Designing a nanobody against FabG

An arginine projecting from a helix sits at the centre of this site on FabG, a 3-oxoacyl-[acyl-carrier-protein] reductase from Pseudomonadota. The binder is a nanobody of 119 residues.

Target sequence: MKEAGFGRILNMSSRAALGKELRSAYAATKAGLLGMTRVWALELGRFGITANAIGPGPIRTELFERANPPDSPRTQAIIDSIPVKRLGMPDDIAQAAAFFLDARSGFVTGQVLYVCGGMTVGVAGV

Starting nanobody: EVQLLESGGGLVQPGGSLRLSCAASGRIENFHSLAWFRQAPGKERELVSEIDNKGRIYYADSVKGRFTISRDNSKNTLYLQMNSLKPEDTAVYYCNAFAIRNGEAIHYWGQGTLVTVSS

Predicted structure:
Amino acid sequence: MKEAGFGRILNMSSRAALGKELRSAYAATKAGLLGMTRVWALELGRFGITANAIGPGPIRTELFERANPPDSPRTQAIIDSIPVKRLGMPDDIAQAAAFFLDARSGFVTGQVLYVCGGMTVGVAGV
Amino acid sequence: EVQLLESGGGLVQPGGSLRLSCAASGRIENFHSLAWFRQAPGKERELVSEIDNKGRIYYADSVKGRFTISRDNSKNTLYLQMNSLKPEDTAVYYCNAFAIRNGEAIHYWGQGTLVTVSS
């Protein structure tokens, strides 16, 4: 990594890292990961290493569906709260990750991308 | 915070009935929905039944026709009538309140009440 002149660091974070309600250990932990992303971008950039983060929204997984079955009212309430009016899929996150990991993305570093269907808009400025 | 307190669990023979209650410290009509979850030993917590603020109801396939969810807003209480109980229904049953506030899904949980179905 250090001698290759190419590298990609991608962290996964959450909406709690926006700092809107930094009252829990979970929020503080995730905010710390965003801070480390910025430090790594500054320290590693000269080695051709980028460091970025993705904050995913609700993603339809088997674990999600066990607590939020498709025909459950709470699942619809979650979808209604998402501007694009659907749950994310693993492929939505994978596409964003592929952008950050692409060799052509070397000018993109220190960034946080919320892949959330717009759910974070109006919560806190970024 | 909102507090949820379950009661009505116990030991019952197969084919028996129990009625669970969940008393809330706040107005239950202020939530998007109320629900019962259960967790059997060594298994993940699962949704059993849900009733929302519009009266829409969900039942897990494993309990359809045997369990009935209801609520009484004047008493701030959620109920689960469990009939034709089976050994597979043995679990800790949790009361859950769900809301979306400021774009976030918020859950409140009770401490749980144990239901044991054994011959």

All structures and binding effects here, however plausible, are computed and not measured. Numbering runs sequentially along each chain and follows no antibody scheme.

At the start, that arginine, target R74, forms a salt bridge with nanobody E50, hydrogen bonds to S33 and N96, and rests against F37 and F98. Each trial makes replacements in the working design, meaning the best nanobody so far.

1. What follows from S to G at position 33, in CDR1, together with Y to R at position 58, in CDR2? S33 hydrogen bonds to target R74, and Y58 lies against the target loop residues P69, D71 and S72. The pair ranks far lower than the starting design and is dropped. No reliable binding pose emerges, so new contacts are unknown. Losing both a hydrogen-bonding hydroxyl and an aromatic surface is a plausible cause.

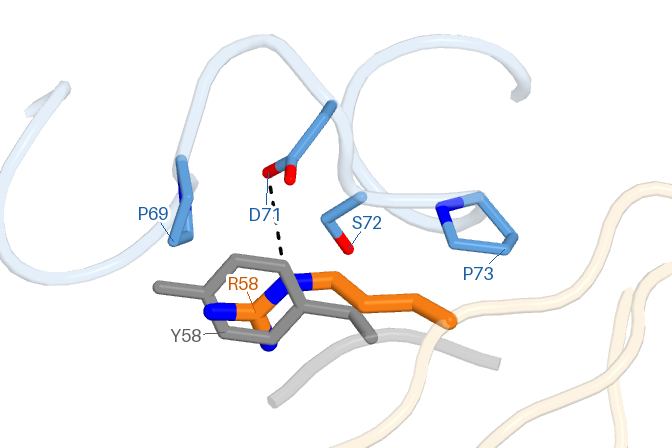
Y to R at position 58 is shown near target P69, D71, S72 and P73, with the old side chain gray, the new one orange and target residues blue. Dashes in these pictures mark polar contacts in a single prediction; the discussion ignores those that don't recur across predictions.

2. How does CDR3 respond to F to M at position 98 and G to D at position 103? F98 presses against target R74 and I78, while G103 only grazes target M119. The replacements are predicted to be very harmful, and the nanobody cannot be placed with confidence. Flexible methionine may support the arginine less well than a flat ring, though the added charge could also contribute.

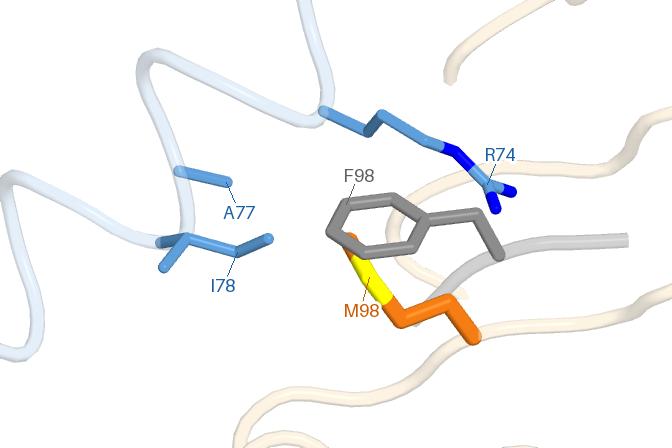
F to M at position 98 is shown with target R74, A77 and I78.

3. What happens with S to N at position 33 and G to N at position 103? The serine bonds to target R74, and the glycine sits at the edge of target M119. Predicted affinity falls sharply, with no dependable structure to inspect. Both replacements enlarge a small residue, so crowding at either position is possible.

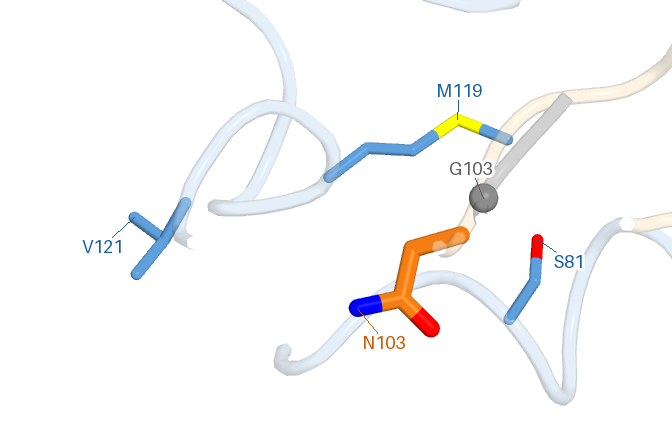
G to N at position 103 appears beside target S81, M119 and V121.

4. What if S to N at position 33 comes instead with R to K at position 56? S33 has its bond to target R74, and R56, in CDR2, brushes target P73. This variant ranks lower, and its pose is uncertain. Since lysine keeps the charge at a marginal contact, suspicion falls on the loss of serine, although no trial changes it alone.

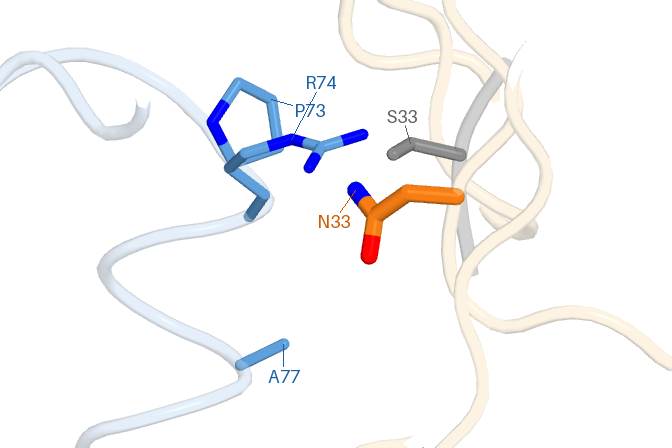
S to N at position 33 is drawn with target P73, R74 and A77.

5. How do N to G at position 102 and H to N at position 107 fare? Both old CDR3 residues make only faint contact, N102 with target V123 and H107 with target R74. The pair is predicted to be beneficial and enters the working design. G102 stays marginal, but N107 hydrogen bonds to R74, and nanobody A105 now packs against target I78. The new bond may explain the gain, or glycine may let the loop settle more closely.

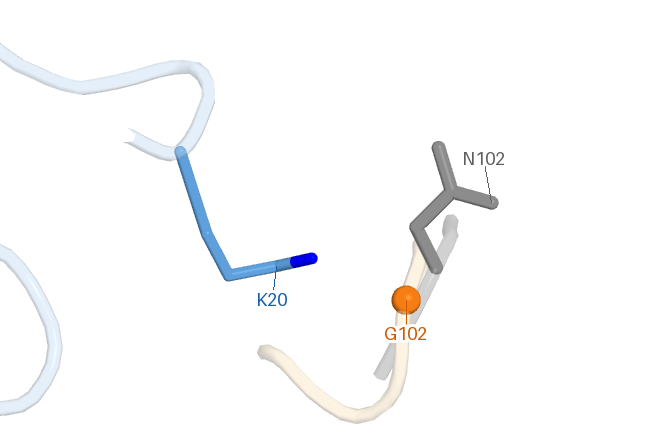
N to G at position 102 is shown with target K20.

6. What is the effect of E to N at position 50 and Y to N at position 58, both in CDR2? Besides its salt bridge, E50 bonds to the backbone of target R74 and lies against P73 and R74; Y58 covers target P69, D71 and S72. The variant ranks far below the working design and yields no trustworthy pose. Neutral asparagine can supply neither a salt bridge nor a broad ring, and either loss could be responsible.

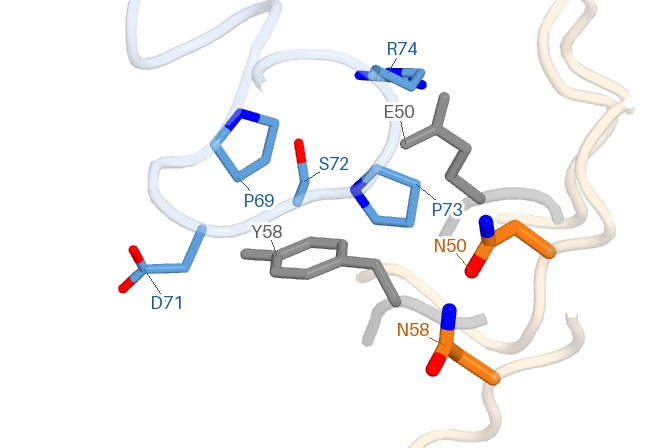
E to N at position 50 and Y to N at position 58 appear with target P69, D71, S72, P73 and R74.

7. Where do Y to Q at position 58 and I to P at position 100 lead? Y58 meets the target loop around D71, and I100, in CDR3, sits against the target helix at A77, I78 and S81. Together they are predicted to be severely damaging, leaving the binding geometry unresolved. Proline may distort CDR3, while glutamine probably covers the target loop less well than tyrosine.

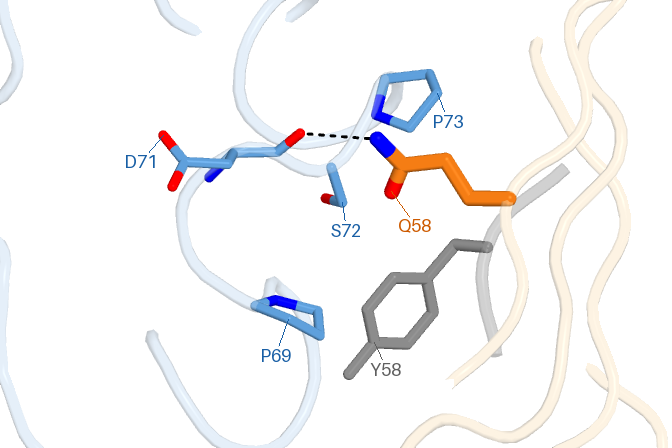
Y to Q at position 58 is drawn beside target P69, D71, S72 and P73.

8. What comes of G to A at position 102 and G to Y at position 103? These CDR3 glycines lightly touch target V123 and M119, respectively. The replacements are predicted to be neutral, and the working design keeps its glycines. A102 grazes target A124, while Y103 packs against target T120 and V123 and bonds through its backbone to target R15. There appears to be room for a ring here, but the contacts do not explain why it brings no gain.

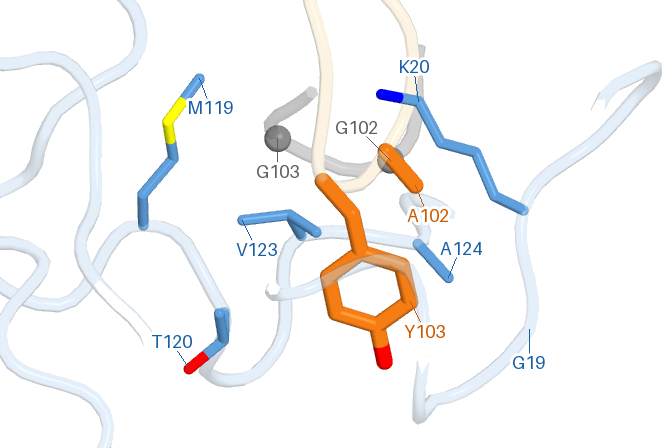
G to Y at position 103 and G to A at position 102 appear with target G19, K20, M119, T120, V123 and A124.

9. How does the design take Y to E at position 58 and I to V at position 100? The tyrosine touches target P69, D71 and S72, and the isoleucine touches target A77, I78 and S81. There is a large fall in predicted affinity, and no convincing complex is found. Glutamate could be repelled by D71, and the shorter valine could leave a gap against the helix.

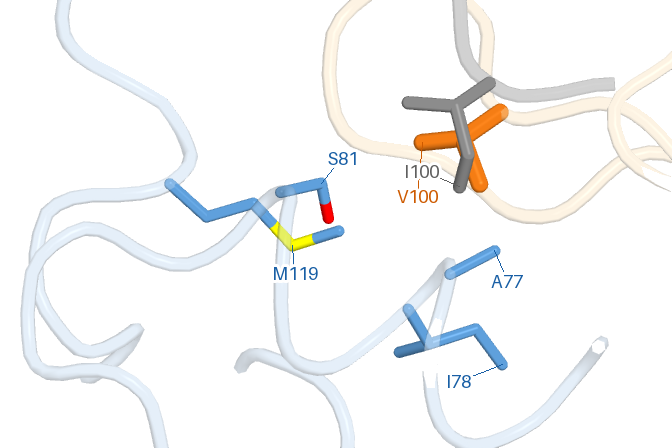
I to V at position 100 is shown with target A77, I78, S81 and M119.

10. What about E to Y at position 50 with Y to V at position 58? E50 pairs with target R74, and Y58 rests on the loop just before it. The combination is predicted to be strongly deleterious, and its contacts cannot be assigned. A bulky, uncharged ring probably suits the arginine less well than glutamate does, and valine may be too short to cover the loop.

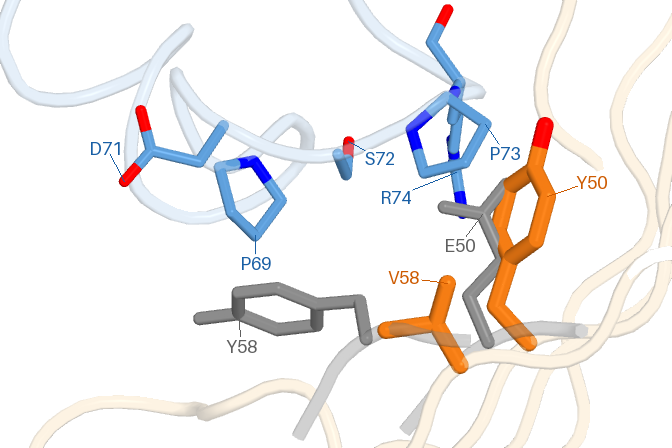
E to Y at position 50 and Y to V at position 58 are drawn with target P69, D71, S72, P73 and R74.

11. What results from F to M at position 98 and N to M at position 107? F98 lies against target R74 and I78, and N107 hydrogen bonds to R74. The variant ranks much lower, again without a reliable pose. Both trials with M98 fare badly, which suggests a need for the ring, but here the loss of a polar partner for R74 may matter too.

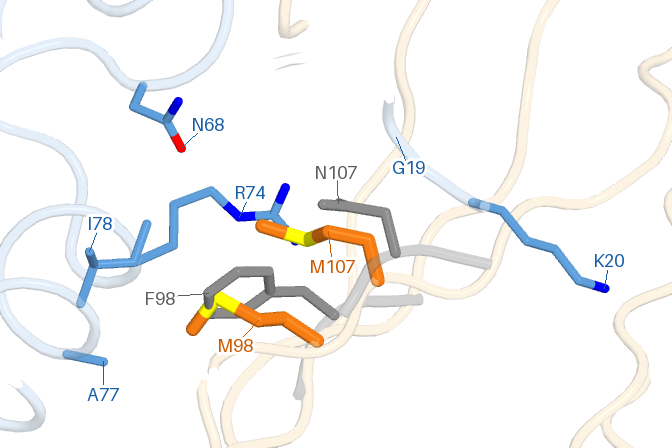
F to M at position 98 and N to M at position 107 appear with target G19, K20, N68, R74, A77 and I78.

12. How does Y to R at position 58 perform alongside R to K at position 101? Y58 covers target P69, D71 and S72, while R101, in CDR3, just reaches target E21. Predicted affinity falls steeply. R58 keeps those loop contacts and adds a salt bridge to D71, nanobody E50 gains a hydrogen bond to S72, and K101 has no lasting contact. These contacts do not account for the fall, and they show that a modelled salt bridge is no guarantee of improvement.

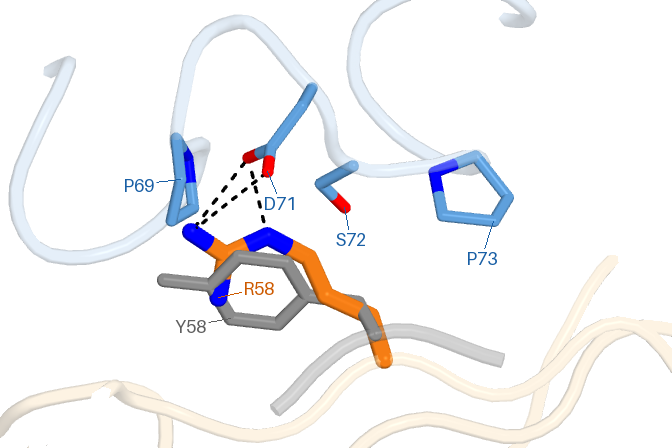
Y to R at position 58 is shown beside target P69, D71, S72 and P73.

13. What do G to R at position 102 and N to I at position 107 do? G102 skims target V123, and N107 bonds to target R74. They are predicted to be highly damaging. R102 still only skims V123, but I107 loses the bond and brushes target L18, G19 and K20. The nanobody shifts, and its A105 no longer packs against target I78. Isoleucine's inability to make the side-chain bond is one possible cause, and reduced loop flexibility is another.

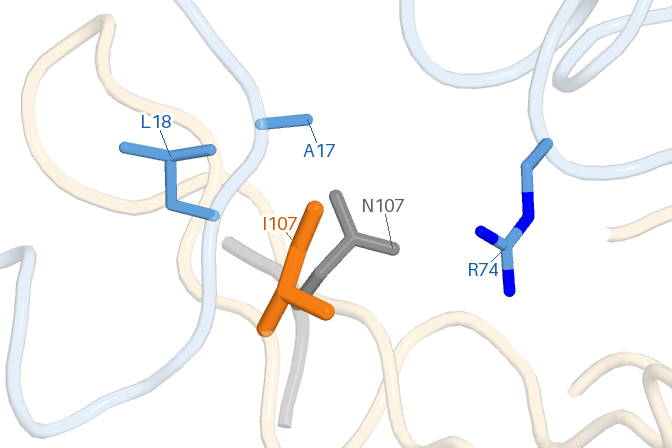
N to I at position 107 is drawn with target A17, L18 and R74.

14. How does CDR1 respond to N to G at position 30 and H to F at position 32? N30 has no persistent target contact, and H32 only grazes target A77. Predicted affinity rises, and both replacements are carried forward. G30 remains out of contact, whereas F32 lies against target P73, R74 and A77. The more hydrophobic ring probably suits this stretch of helix, although glycine may also help by altering the loop's shape.

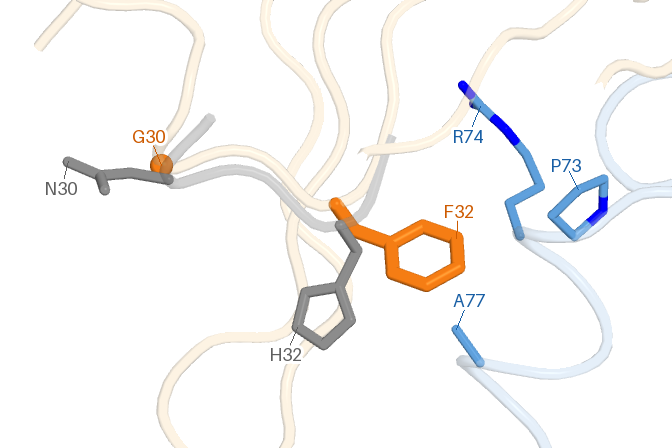
H to F at position 32 and N to G at position 30 appear with target P73, R74 and A77.

15. What follows from D to T at position 52 and A to I at position 105? D52, in CDR2, rests on target P73, and A105, in CDR3, now only brushes target I78 and M119. The pair is predicted to be advantageous and joins the working design. T52 stays on P73, which nanobody R56 and Y58 now also pack against, and I105 nestles against target P58, I78 and M119. Target R74 loses its packing with F32 and its bond to N107. Better nonpolar packing around either replacement may outweigh those losses.

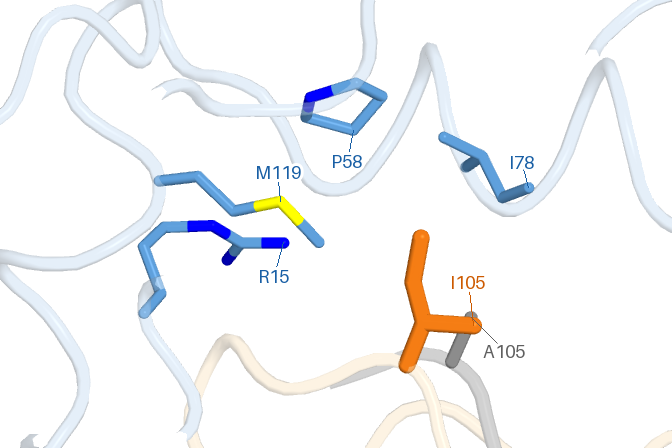
A to I at position 105 is shown with target R15, P58, I78 and M119.

16. What happens with I to L at position 105 and I to S at position 106? In CDR3, I105 contacts target P58, I78 and M119, and I106 leans on target L22. The replacements are predicted to be tolerated, ranking about the same, and are not kept. L105 retains I78 and M119 but not P58, S106 makes no stable contact, and nanobody F32 regains target R74. The lost contacts may be minor, or the regained one may offset them.

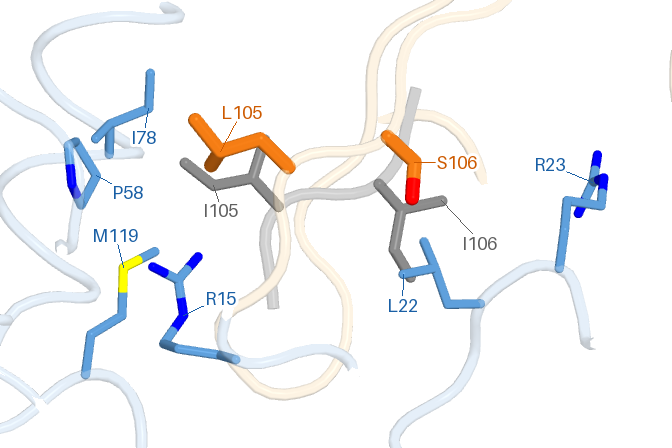
I to L at position 105 and I to S at position 106 appear with target R15, L22, R23, P58, I78 and M119.

The best design overall comes from trial 15 and carries G30, F32, T52, G102, I105 and N107. It ranks far higher than the start, and its interface is predicted with moderate confidence.

Final nanobody: EVQLLESGGGLVQPGGSLRLSCAASGRIEGFFSLAWFRQAPGKERELVSEITNKGRIYYADSVKGRFTISRDNSKNTLYLQMNSLKPEDTAVYYCNAFAIRGGEIINYWGQGTLVTVSS

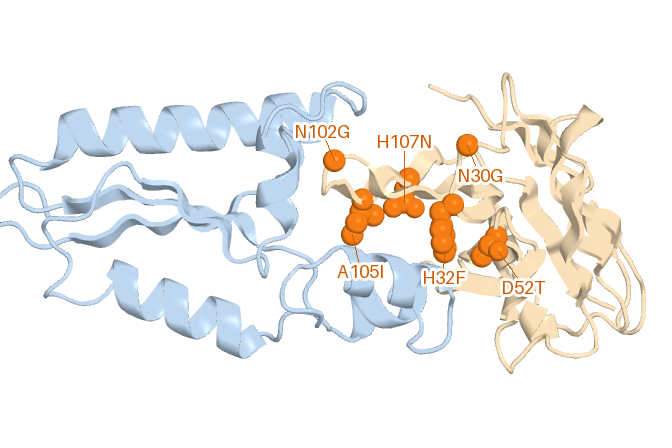
The whole final complex is shown with the target pale blue, the nanobody pale orange and the side chains that differ from the start as orange spheres.

The predictions favor a binder that surrounds target R74 with an acidic side chain at position 50, a small hydroxyl at 33, an amide at 96 and aromatic rings at 37 and 98. They also favor tyrosine at 58 across the target segment from P69 to P73, with framework E44 and L47 meeting the target around R66.

Along the target helix, the preferred binder side chains are hydrophobic: phenylalanine at 32, isoleucine at 100, and isoleucine or leucine at 105, reaching target I78 and M119. Asparagine is favored at binder position 107, although its bond to R74 does not persist, while positions 102, 103 and 106 accept some variation.

The predictions argue against replacing binder S33, E50, Y58, F98 or I100, and against a nonpolar side chain at 107. Because every trial changes two residues, each preference for a single position remains an inference.